# Interface edits in a minibinder against an LprI family lysozyme inhibitor

The target was a lysozyme inhibitor LprI family protein from Pseudomonadota: MYIPCQRISWMLGTAMSMALPSAQAATACEDKAQNQAQLTACAAADLKQANARLNQLYREMQTRLSGDQRTVKLLVDAQKKWLGFRDAECALQTVRTTGGSIQSMNVASCLAALTQSRAKDFENLLGCSLAAGEQERASCAIPREASR

The starting design was an 88-residue minibinder: MKEKVEFAKELIKIVKSPDIIFNAALEIARELFHKEENKDIAYNFLKILLELVQELKKTDDEDEIEKLKEQFIKVIDIMYEIYKELEK

Folding the sequences together gives this model.
């Protein structure tokens, strides 16, 4: 299953209109910012947090795949390609502010958003459920934690 | 100012794109050396950054890419040290 390009349309029309109220702690920095320097600091913090979360999830998947070198190679290859996509997509999305004073902020915001989406993909892989039964299913690429 | 410098360095550590890396470093050079009296300093750093980005665009080797990113970070640190001396 994949996300078609048409699902991107709401990025153009609904931009910052947003986010559920439950995300208010993540947006509080942006809402309280009084100038561009503070907005840039918010974007930097969001990216750092998203990147740290993604790396944590990536390491967890590698740990669960200990001894499954074929699947590790698939994970590594997918993540390498995703990093290239992330950078290229954010260069595209921010092309109109290239050379301007807000370029790094716009890039960081774009990177954070894509990284948060990728982290959710990894959370889903790590949280893959099996039907009630004793065995890991081929439908889960990443073995789940041992049951209790 | 220090916050902007650290942000640029963190961004460079995260990304692989030569253009994103170059623009992050260039933004720092412009911010630190915007005064007319510092035009020669800004120009010299622009030349260094342009040479680095051309080298970065020539390679697909992951180890070489990371070495070049470290060179960008070192240039940013040098720019900030010079800026601090100029502000005294």
């Amino acid at each position: 299953m994949y996300i078609p390009c048409q699902r991107i349309s709401w990025m153009l029309g609904t931009a910052m209109s947003m986010a559920l109220p439950s995300a208010q702690a993540a947006t509080a920095c942006e809402d309280k910012a009084q100038n561009q320097a503070q907005l840039t600091a918010c974007a930097a913090a969001d990216l750092k947090q998203a990147n740290a979360r993604l790396n944590q999830l990536y390491r967890e998947m590698q740990t669960r795949l200990s001894g499954d070198q074929r699947t590790v190679k698939l994970l590594v290859d997918a993540q390498k390609k995703w990093l290239g996509f992330r950078d290229a997509e954010c260069a595209l999305q921010t092309v109109r502010t290239t050379g301007g004073s807000i370029q790094s902020m716009n890039v960081a915001s774009c990177l954070a958003a894509l990284t948060q989406s990728r982290a959710k993909d990894f959370e889903n892989l790590l949280g893959c459920s099996l039907a009630a039964g004793e065995q890991e299913r081929a439908s889960c690429a990443i073995p789940r934690e041992a049951s209790r | 100012m220090k916050e902007k410098v650290e942000f640029a360095k963190e961004l460079i550590k995260i990304v692989k794109s030569p253009d994103i890396i170059f623009n992050a470093a260039l933004e720092i050079a412009r911010e630190l050396f915007h005064k007319e009296e510092n035009k020669d300093i800004a120009y010299n750093f622009l030349k260094i950054l342009l040479e680095l980005v051309q080298e970065l665009k020539k390679t697909d080797d992951e180890d070489e890419i990371e070495k070049l990113k470290e060179q960008f970070i070192k240039v940013i640190d040098i720019m900030y040290e010079i800026y601090k001396e100029l502000e005294k």

The site was a largely helical surface bordered by a loop containing target Gly99. The binder's first helix laid Phe7, Leu11 and Ile14 across target residues including Ala44, Leu47, Ser104 and Ala108. The following binder loop hydrogen-bonded to target Asp87 through its backbone. From the second helix, binder Ile20 touched target Asp87 and Val107, while binder Glu27 and Arg30 bonded to target Ser104 and Gly99, respectively.

All structures and outcomes here reflect a computed view of the interface rather than laboratory measurements.

## Round 1: E27F

Binder Glu27, which lay against target Ser104 and hydrogen-bonded to its backbone and side chain, was changed to phenylalanine. Predicted binding was greatly reduced, and the starting design remained the running best. The variant could not be placed reliably on the target, probably because a phenyl ring cannot accept the hydrogen bonds that the carboxylate did.

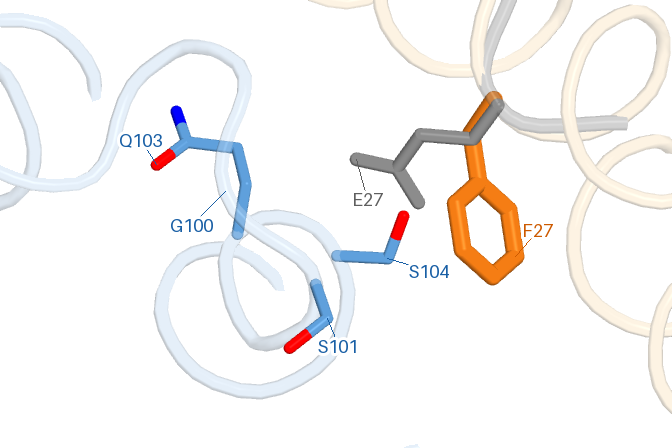
E27F is shown with the old side chain in gray, the new one in orange, and target Gly100, Ser101, Gln103 and Ser104 in blue. These views use one predicted model apiece and draw its polar contacts as dashes; the text goes by what most predictions agree on, which may be fewer bonds.

## Round 2: K16L

Leucine replaced Lys16 in the binder loop, whose contact had been a backbone hydrogen bond to target Asp87. The edit was predicted to be helpful and entered the running best. Leu16 kept that bond and added packing against target Leu83, while binder Val15 eased away from target Asp87. A nonpolar side chain likely suited the neighboring leucine better than a flexible, charged one.

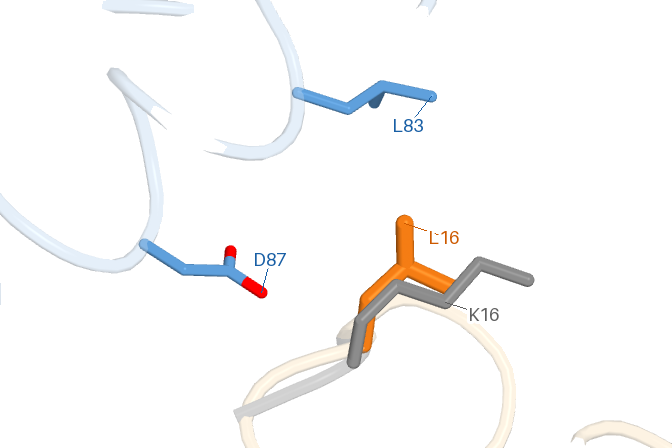
K16L is shown beside target Leu83 and Asp87.

## Round 3: F7W

Binder Phe7, resting on target Thr40, Ala44, Ser104, Met105 and Ala108, became tryptophan. This was predicted to be very harmful and was discarded. No dependable binding arrangement emerged, suggesting that the larger ring did not fit between the binder's first helix and the target helices.

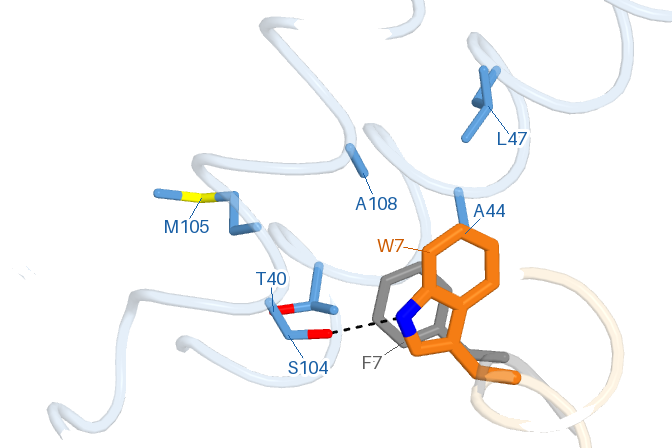
F7W is shown among target Thr40, Ala44, Leu47, Ser104, Met105 and Ala108.

## Round 4: L16M and S17F

In the binder loop, Leu16 became methionine and Ser17 became phenylalanine. Both had bonded to target Asp87 through the backbone, with Leu16 also touching target Leu83 and Ser17 lying against the aspartate. Predicted binding was reduced, and neither edit was kept.

The backbone bonds survived, Phe17 extended to target Ala88 and Ala91, and binder Val15 returned to target Asp87. However, Met16 no longer packed against target Leu83. That loss may have outweighed the added contacts, although the edits' effects could not be separated.

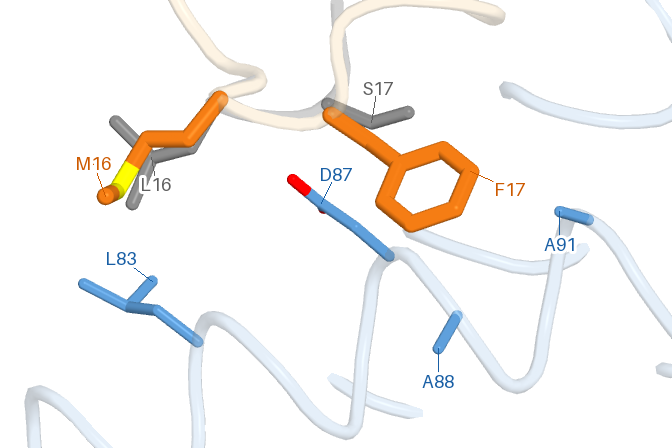
L16M and S17F are shown with target Leu83, Asp87, Ala88 and Ala91.

## Round 5: I14F

Phenylalanine replaced binder Ile14, which touched target Leu47 and Asn51 from the end of the first helix and made a backbone hydrogen bond to target Arg86. The edit was predicted to be harmful and was dropped. Phe14 retained the contacts with target Leu47 and Arg86 but lost Asn51, and binder Glu27 lost its packing against target Ser104. The rigid ring may have shifted how the binder sat.

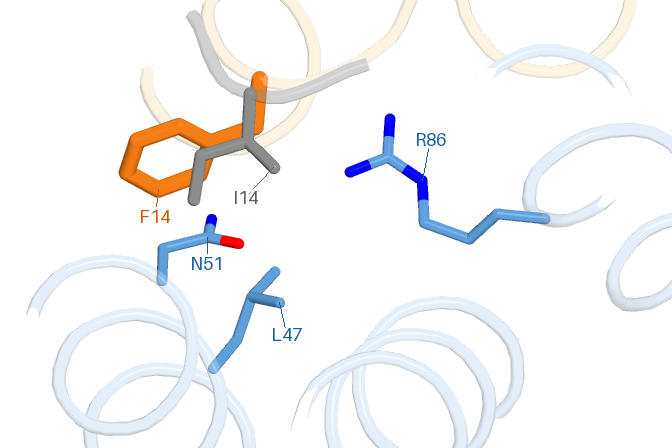
I14F is shown against target Leu47, Asn51 and Arg86.

## Round 6: I14D

Binder Ile14, in contact with target Leu47, Asn51 and Arg86, was next changed to aspartate. Predicted binding was reduced, so isoleucine stayed.

Asp14 kept the backbone bond, hydrogen-bonded to target Asn51 and formed a salt bridge with target Arg86, while binder Val15 regained target Asp87. However, packing against target Leu47 disappeared, as did that of binder Leu16 against target Leu83. The new polar bonds probably did not repay the lost nonpolar contact and the cost of stripping water from a carboxylate.

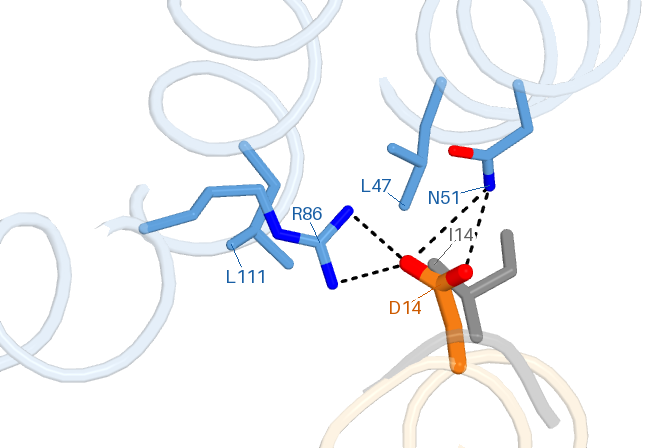
I14D is shown with target Leu47, Asn51, Arg86 and Leu111.

## Round 7: I14R and R30Y

Arginine replaced binder Ile14 beside target Leu47, Asn51 and Arg86, and tyrosine replaced binder Arg30, which then only grazed target Gly99. The pair was predicted to be strongly harmful and was rejected. The binder's placement became uncertain. A positive charge near target Arg86 was one plausible cause, but R30Y could also have contributed.

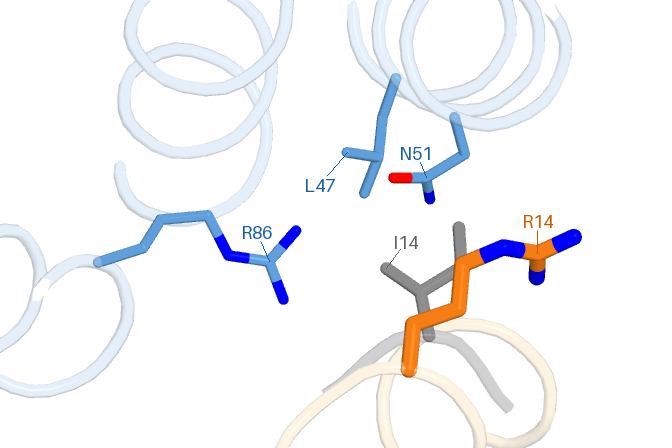
I14R is shown near target Leu47, Asn51 and Arg86.

## Round 8: L16D

Binder Leu16, which touched target Leu83 and bonded to target Asp87, became aspartate. Predicted binding was reduced, leaving the running best as it was. The backbone bond persisted, but the contact with target Leu83 vanished and binder Ile14 lost target Asn51. Binder Val15 gained packing against target Asp87 and Leu111. Aspartate likely made a poor partner for the target's leucine, and the nearby target Asp87 may have repelled it.

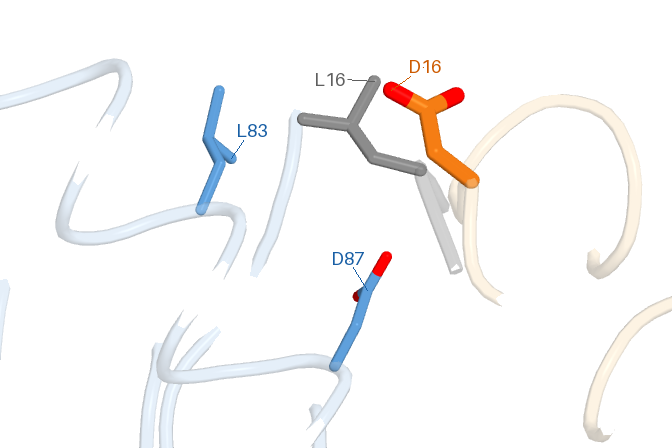
L16D is shown beside target Leu83 and Asp87.

## Round 9: V15E and L16K

Binder Val15, in marginal contact with target Arg86, Asp87 and Leu111, became glutamate, while binder Leu16, against target Leu83, reverted to lysine. Predicted binding was sharply reduced, and both edits were discarded. No trustworthy complex was obtained. Because the starting design had accommodated Lys16, repulsion between Glu15 and target Asp87 may have added to the loss of leucine, though V15E was not tested alone.

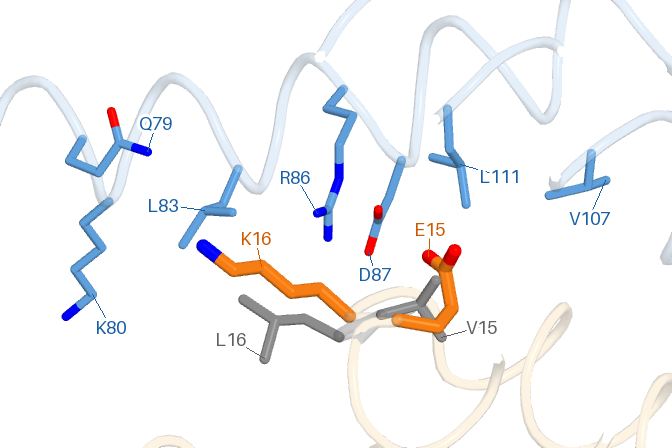
V15E and L16K are laid onto the earlier design's pose near target Leu83, Arg86, Asp87 and Leu111.

## Round 10: A8I

Isoleucine replaced binder Ala8, a first-helix residue with no consistent target contact. The edit was predicted to be very helpful and was carried forward. Ile8 only brushed target Ser104, but binder Lys4 gained a hydrogen bond to the backbone of target Ser101. These contacts did not fully explain so large a gain. The bulkier side chain may have steadied the helix in a favorable position.

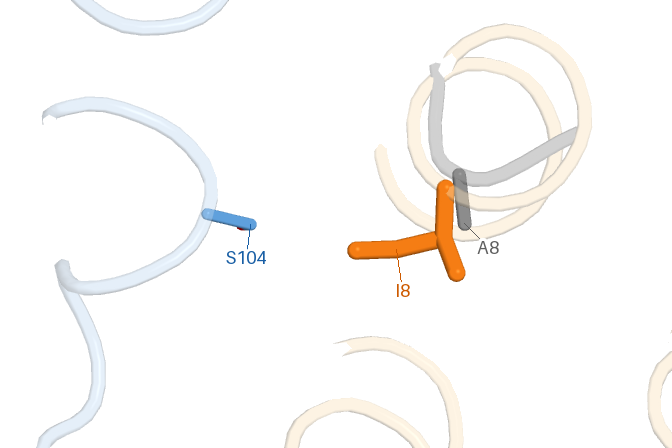
A8I is shown next to target Ser104.

## Round 11: E27K

Binder Glu27, now touching target Ser101 as well as bonding to target Ser104, became lysine. The charge reversal was predicted to be very harmful and was not retained. The variant had no well-defined position on the target. Like phenylalanine, lysine lacks a side chain that can accept a hydrogen bond from a backbone amide, which may explain both results.

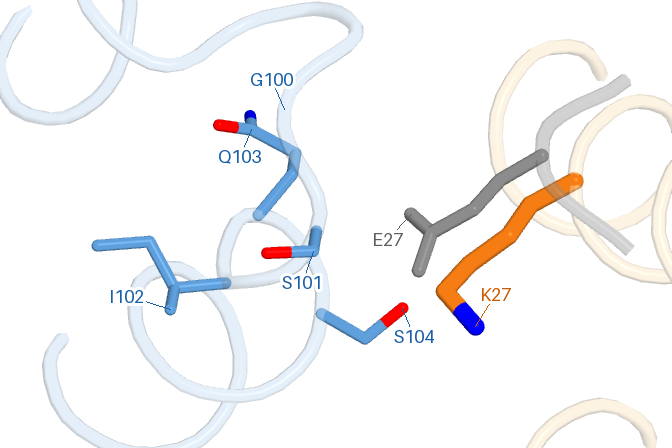
E27K is shown with the target stretch from Gly100 to Ser104.

## Round 12: F7Y and S17Y

Tyrosines replaced binder Phe7, which covered target Thr40, Ala44, Ser104, Met105 and Ala108, and binder Ser17, which sat against target Asp87. Predicted binding was greatly reduced, and the running best stood. The complex was too uncertain for contacts to be assigned. Crowding at binder position 7 would fit the tryptophan result, but this round could not distinguish it from an effect of Tyr17.

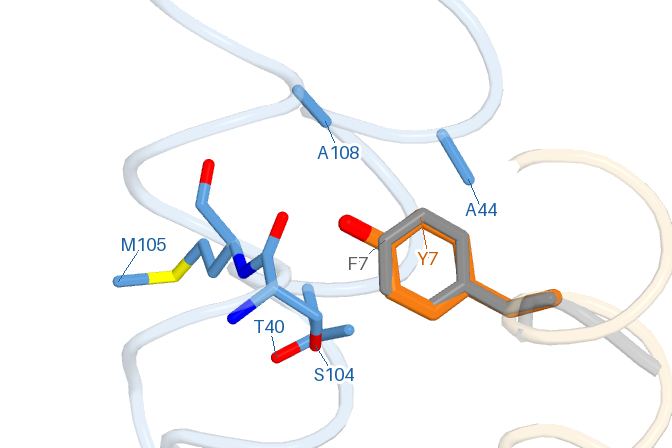
F7Y is shown among target Thr40, Ala44, Ser104, Met105 and Ala108.

## Round 13: F7A and L11I

Binder Phe7, on that same patch, became alanine, and binder Leu11, which touched target Ser104 one helical turn away, became isoleucine. Predicted binding was improved, and both edits joined the running best.

Ala7 sat against target Thr40 and Ala41, while Ile11 covered target Ala44, Ser104 and Ala108, taking over part of the ring's former surface. Binder Lys4 gained a hydrogen bond to target Gln36 and packing against target Ala37 and Thr40. Binder Glu27 lost its contact with target Ser101, and binder Glu62 lost a salt bridge to target Lys80. The pair may have let the first helix settle closer, but neither edit could be credited alone.

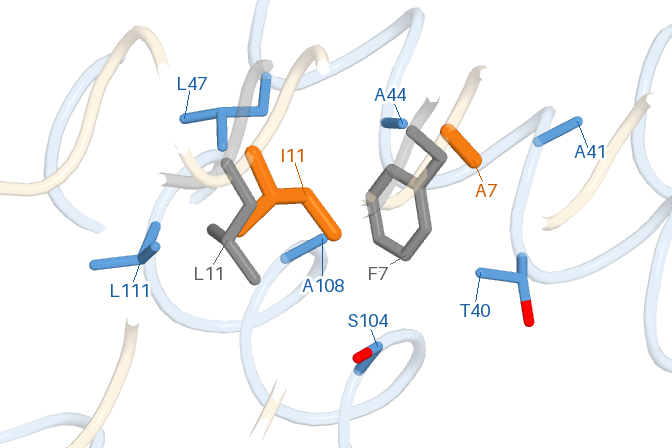
F7A and L11I are shown with target Thr40, Ala41, Ala44, Ser104 and Ala108.

## Round 14: I11E

Glutamate replaced binder Ile11, which lay on target Ala44, Ser104 and Ala108. This was predicted to be highly harmful, and isoleucine was retained. No reliable docking emerged, probably because the target's alanines offered nothing to compensate for a buried charge.

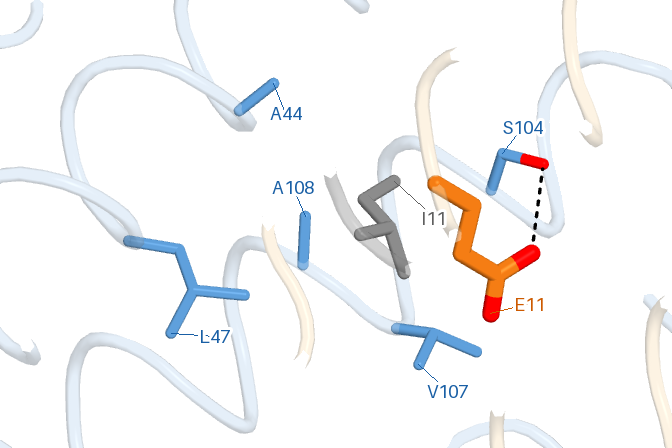
I11E is shown facing target Ala44, Leu47, Ser104, Val107 and Ala108.

## Round 15: A7Y

Binder Ala7, against target Thr40 and Ala41, became tyrosine. Predicted binding was greatly reduced, and the edit was dropped.

Tyr7 kept those contacts, reached target Ala44 and hydrogen-bonded to the backbone of target Ala37. The salt bridge from binder Glu62 to target Lys80 also returned. However, binder Lys4 lost target Gln36 and Thr40, and binder Ile11 lost target Ala44. The ring appeared to gain its contacts at the expense of more useful ones made by its neighbors.

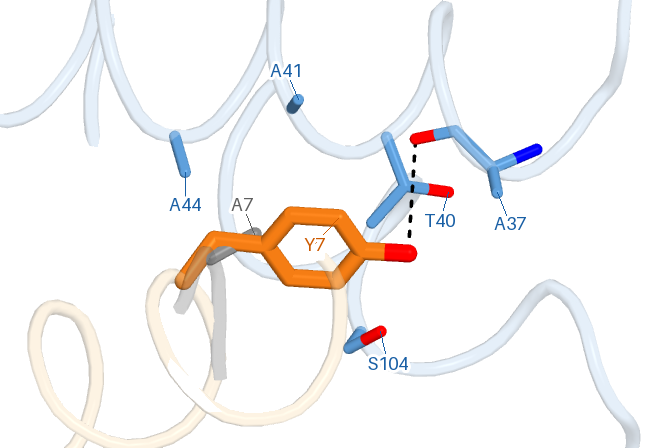
A7Y is shown with target Ala37, Thr40, Ala41, Ala44 and Ser104.

## Round 16: I14K and E27K

Lysines replaced binder Ile14, beside target Leu47, Asn51 and Arg86, and binder Glu27, the hydrogen-bonding partner of target Ser104. Together they were predicted to be very harmful and were rejected. The binder could not be positioned with confidence. E27K alone had done the same in an earlier design, so the contribution of I14K remained unknown.

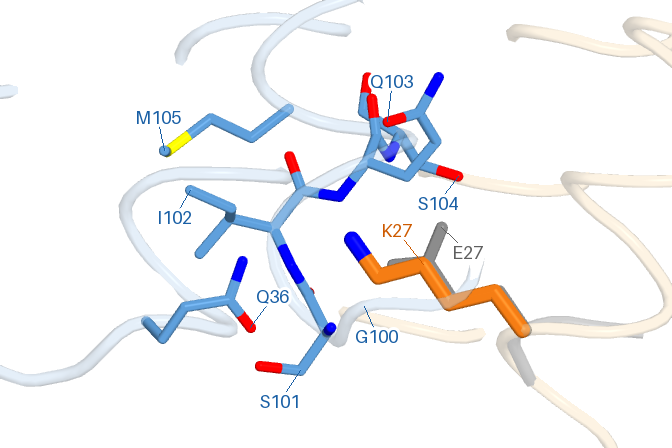
E27K is laid onto the earlier design's pose near target Gln36 and Gly100 through Met105.

## Round 17: A24R and E27R

In the binder's second helix, arginines replaced Ala24, which skimmed target Ser104, and Glu27, which bonded to it. Predicted binding was severely reduced, and neither edit was adopted. No credible bound arrangement was found. Loss of the carboxylate was again a likely cause, possibly compounded by bulk and charge at binder position 24.

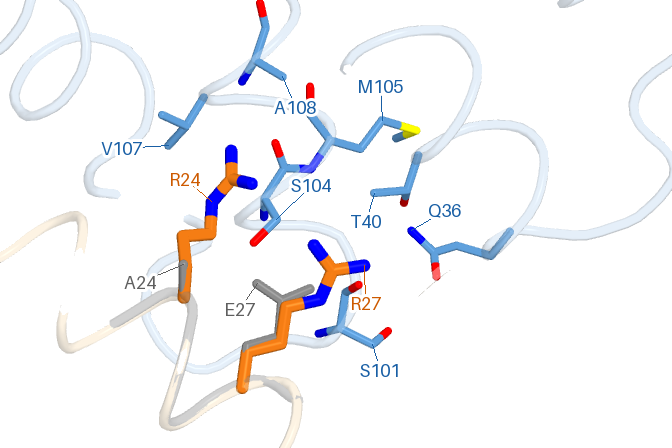
A24R and E27R are laid onto the earlier design's pose near target Ser101, Ser104, Met105 and Val107.

## The design combining F7A, A8I, L11I and K16L

The best design overall came from round 13: MKEKVEAIKEIIKIVLSPDIIFNAALEIARELFHKEENKDIAYNFLKILLELVQELKKTDDEDEIEKLKEQFIKVIDIMYEIYKELEK

Its predicted binding was greatly improved over the start, and its interface was modelled with confidence. That interface also included a salt bridge between binder Glu10 and target Lys48.

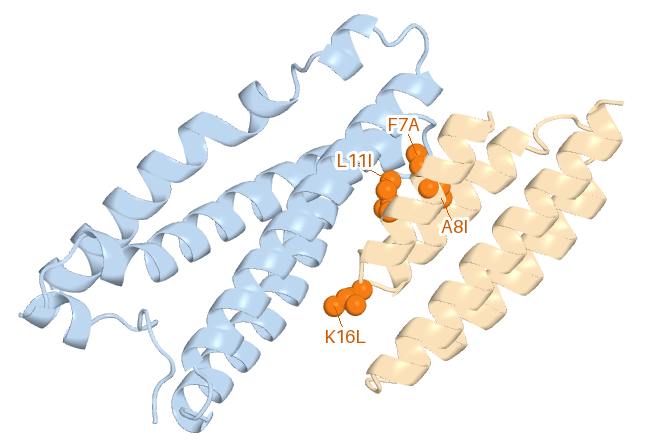
The whole complex is shown with the target in pale blue, the binder in pale orange, and the side chains changed by F7A, A8I, L11I and K16L as orange spheres.

## What the predictions favored

Along the binder's first helix, the predictions favored closely fitting aliphatic side chains: Ala7 paired with Ile11 over the target's alanine-rich surface, and Ile14 against target Leu47. Binder Ile8 brought a large predicted gain despite little direct contact. In the binder loop, they favored Leu16 against target Leu83, alongside backbone bonds from positions 16 and 17 to target Asp87.

The clearest polar preference was for binder Glu27 as a hydrogen-bond acceptor at target Ser104. Binder Lys4, Glu10, Ile20 and Arg30 also formed part of the modelled interface, but their individual importance was not tested.

The predictions disfavored aromatic or positive replacements for binder Glu27, tryptophan or tyrosine at position 7, phenylalanine at 14, and acidic residues at 11, 14 or 16. Aromatics at 17, glutamate at 15 and positive residues at 14 fared poorly too, though they were tried only alongside other edits. Overall, the predictions favored preserving snug nonpolar packing and the existing hydrogen bonds over adding polar contacts that disturbed them.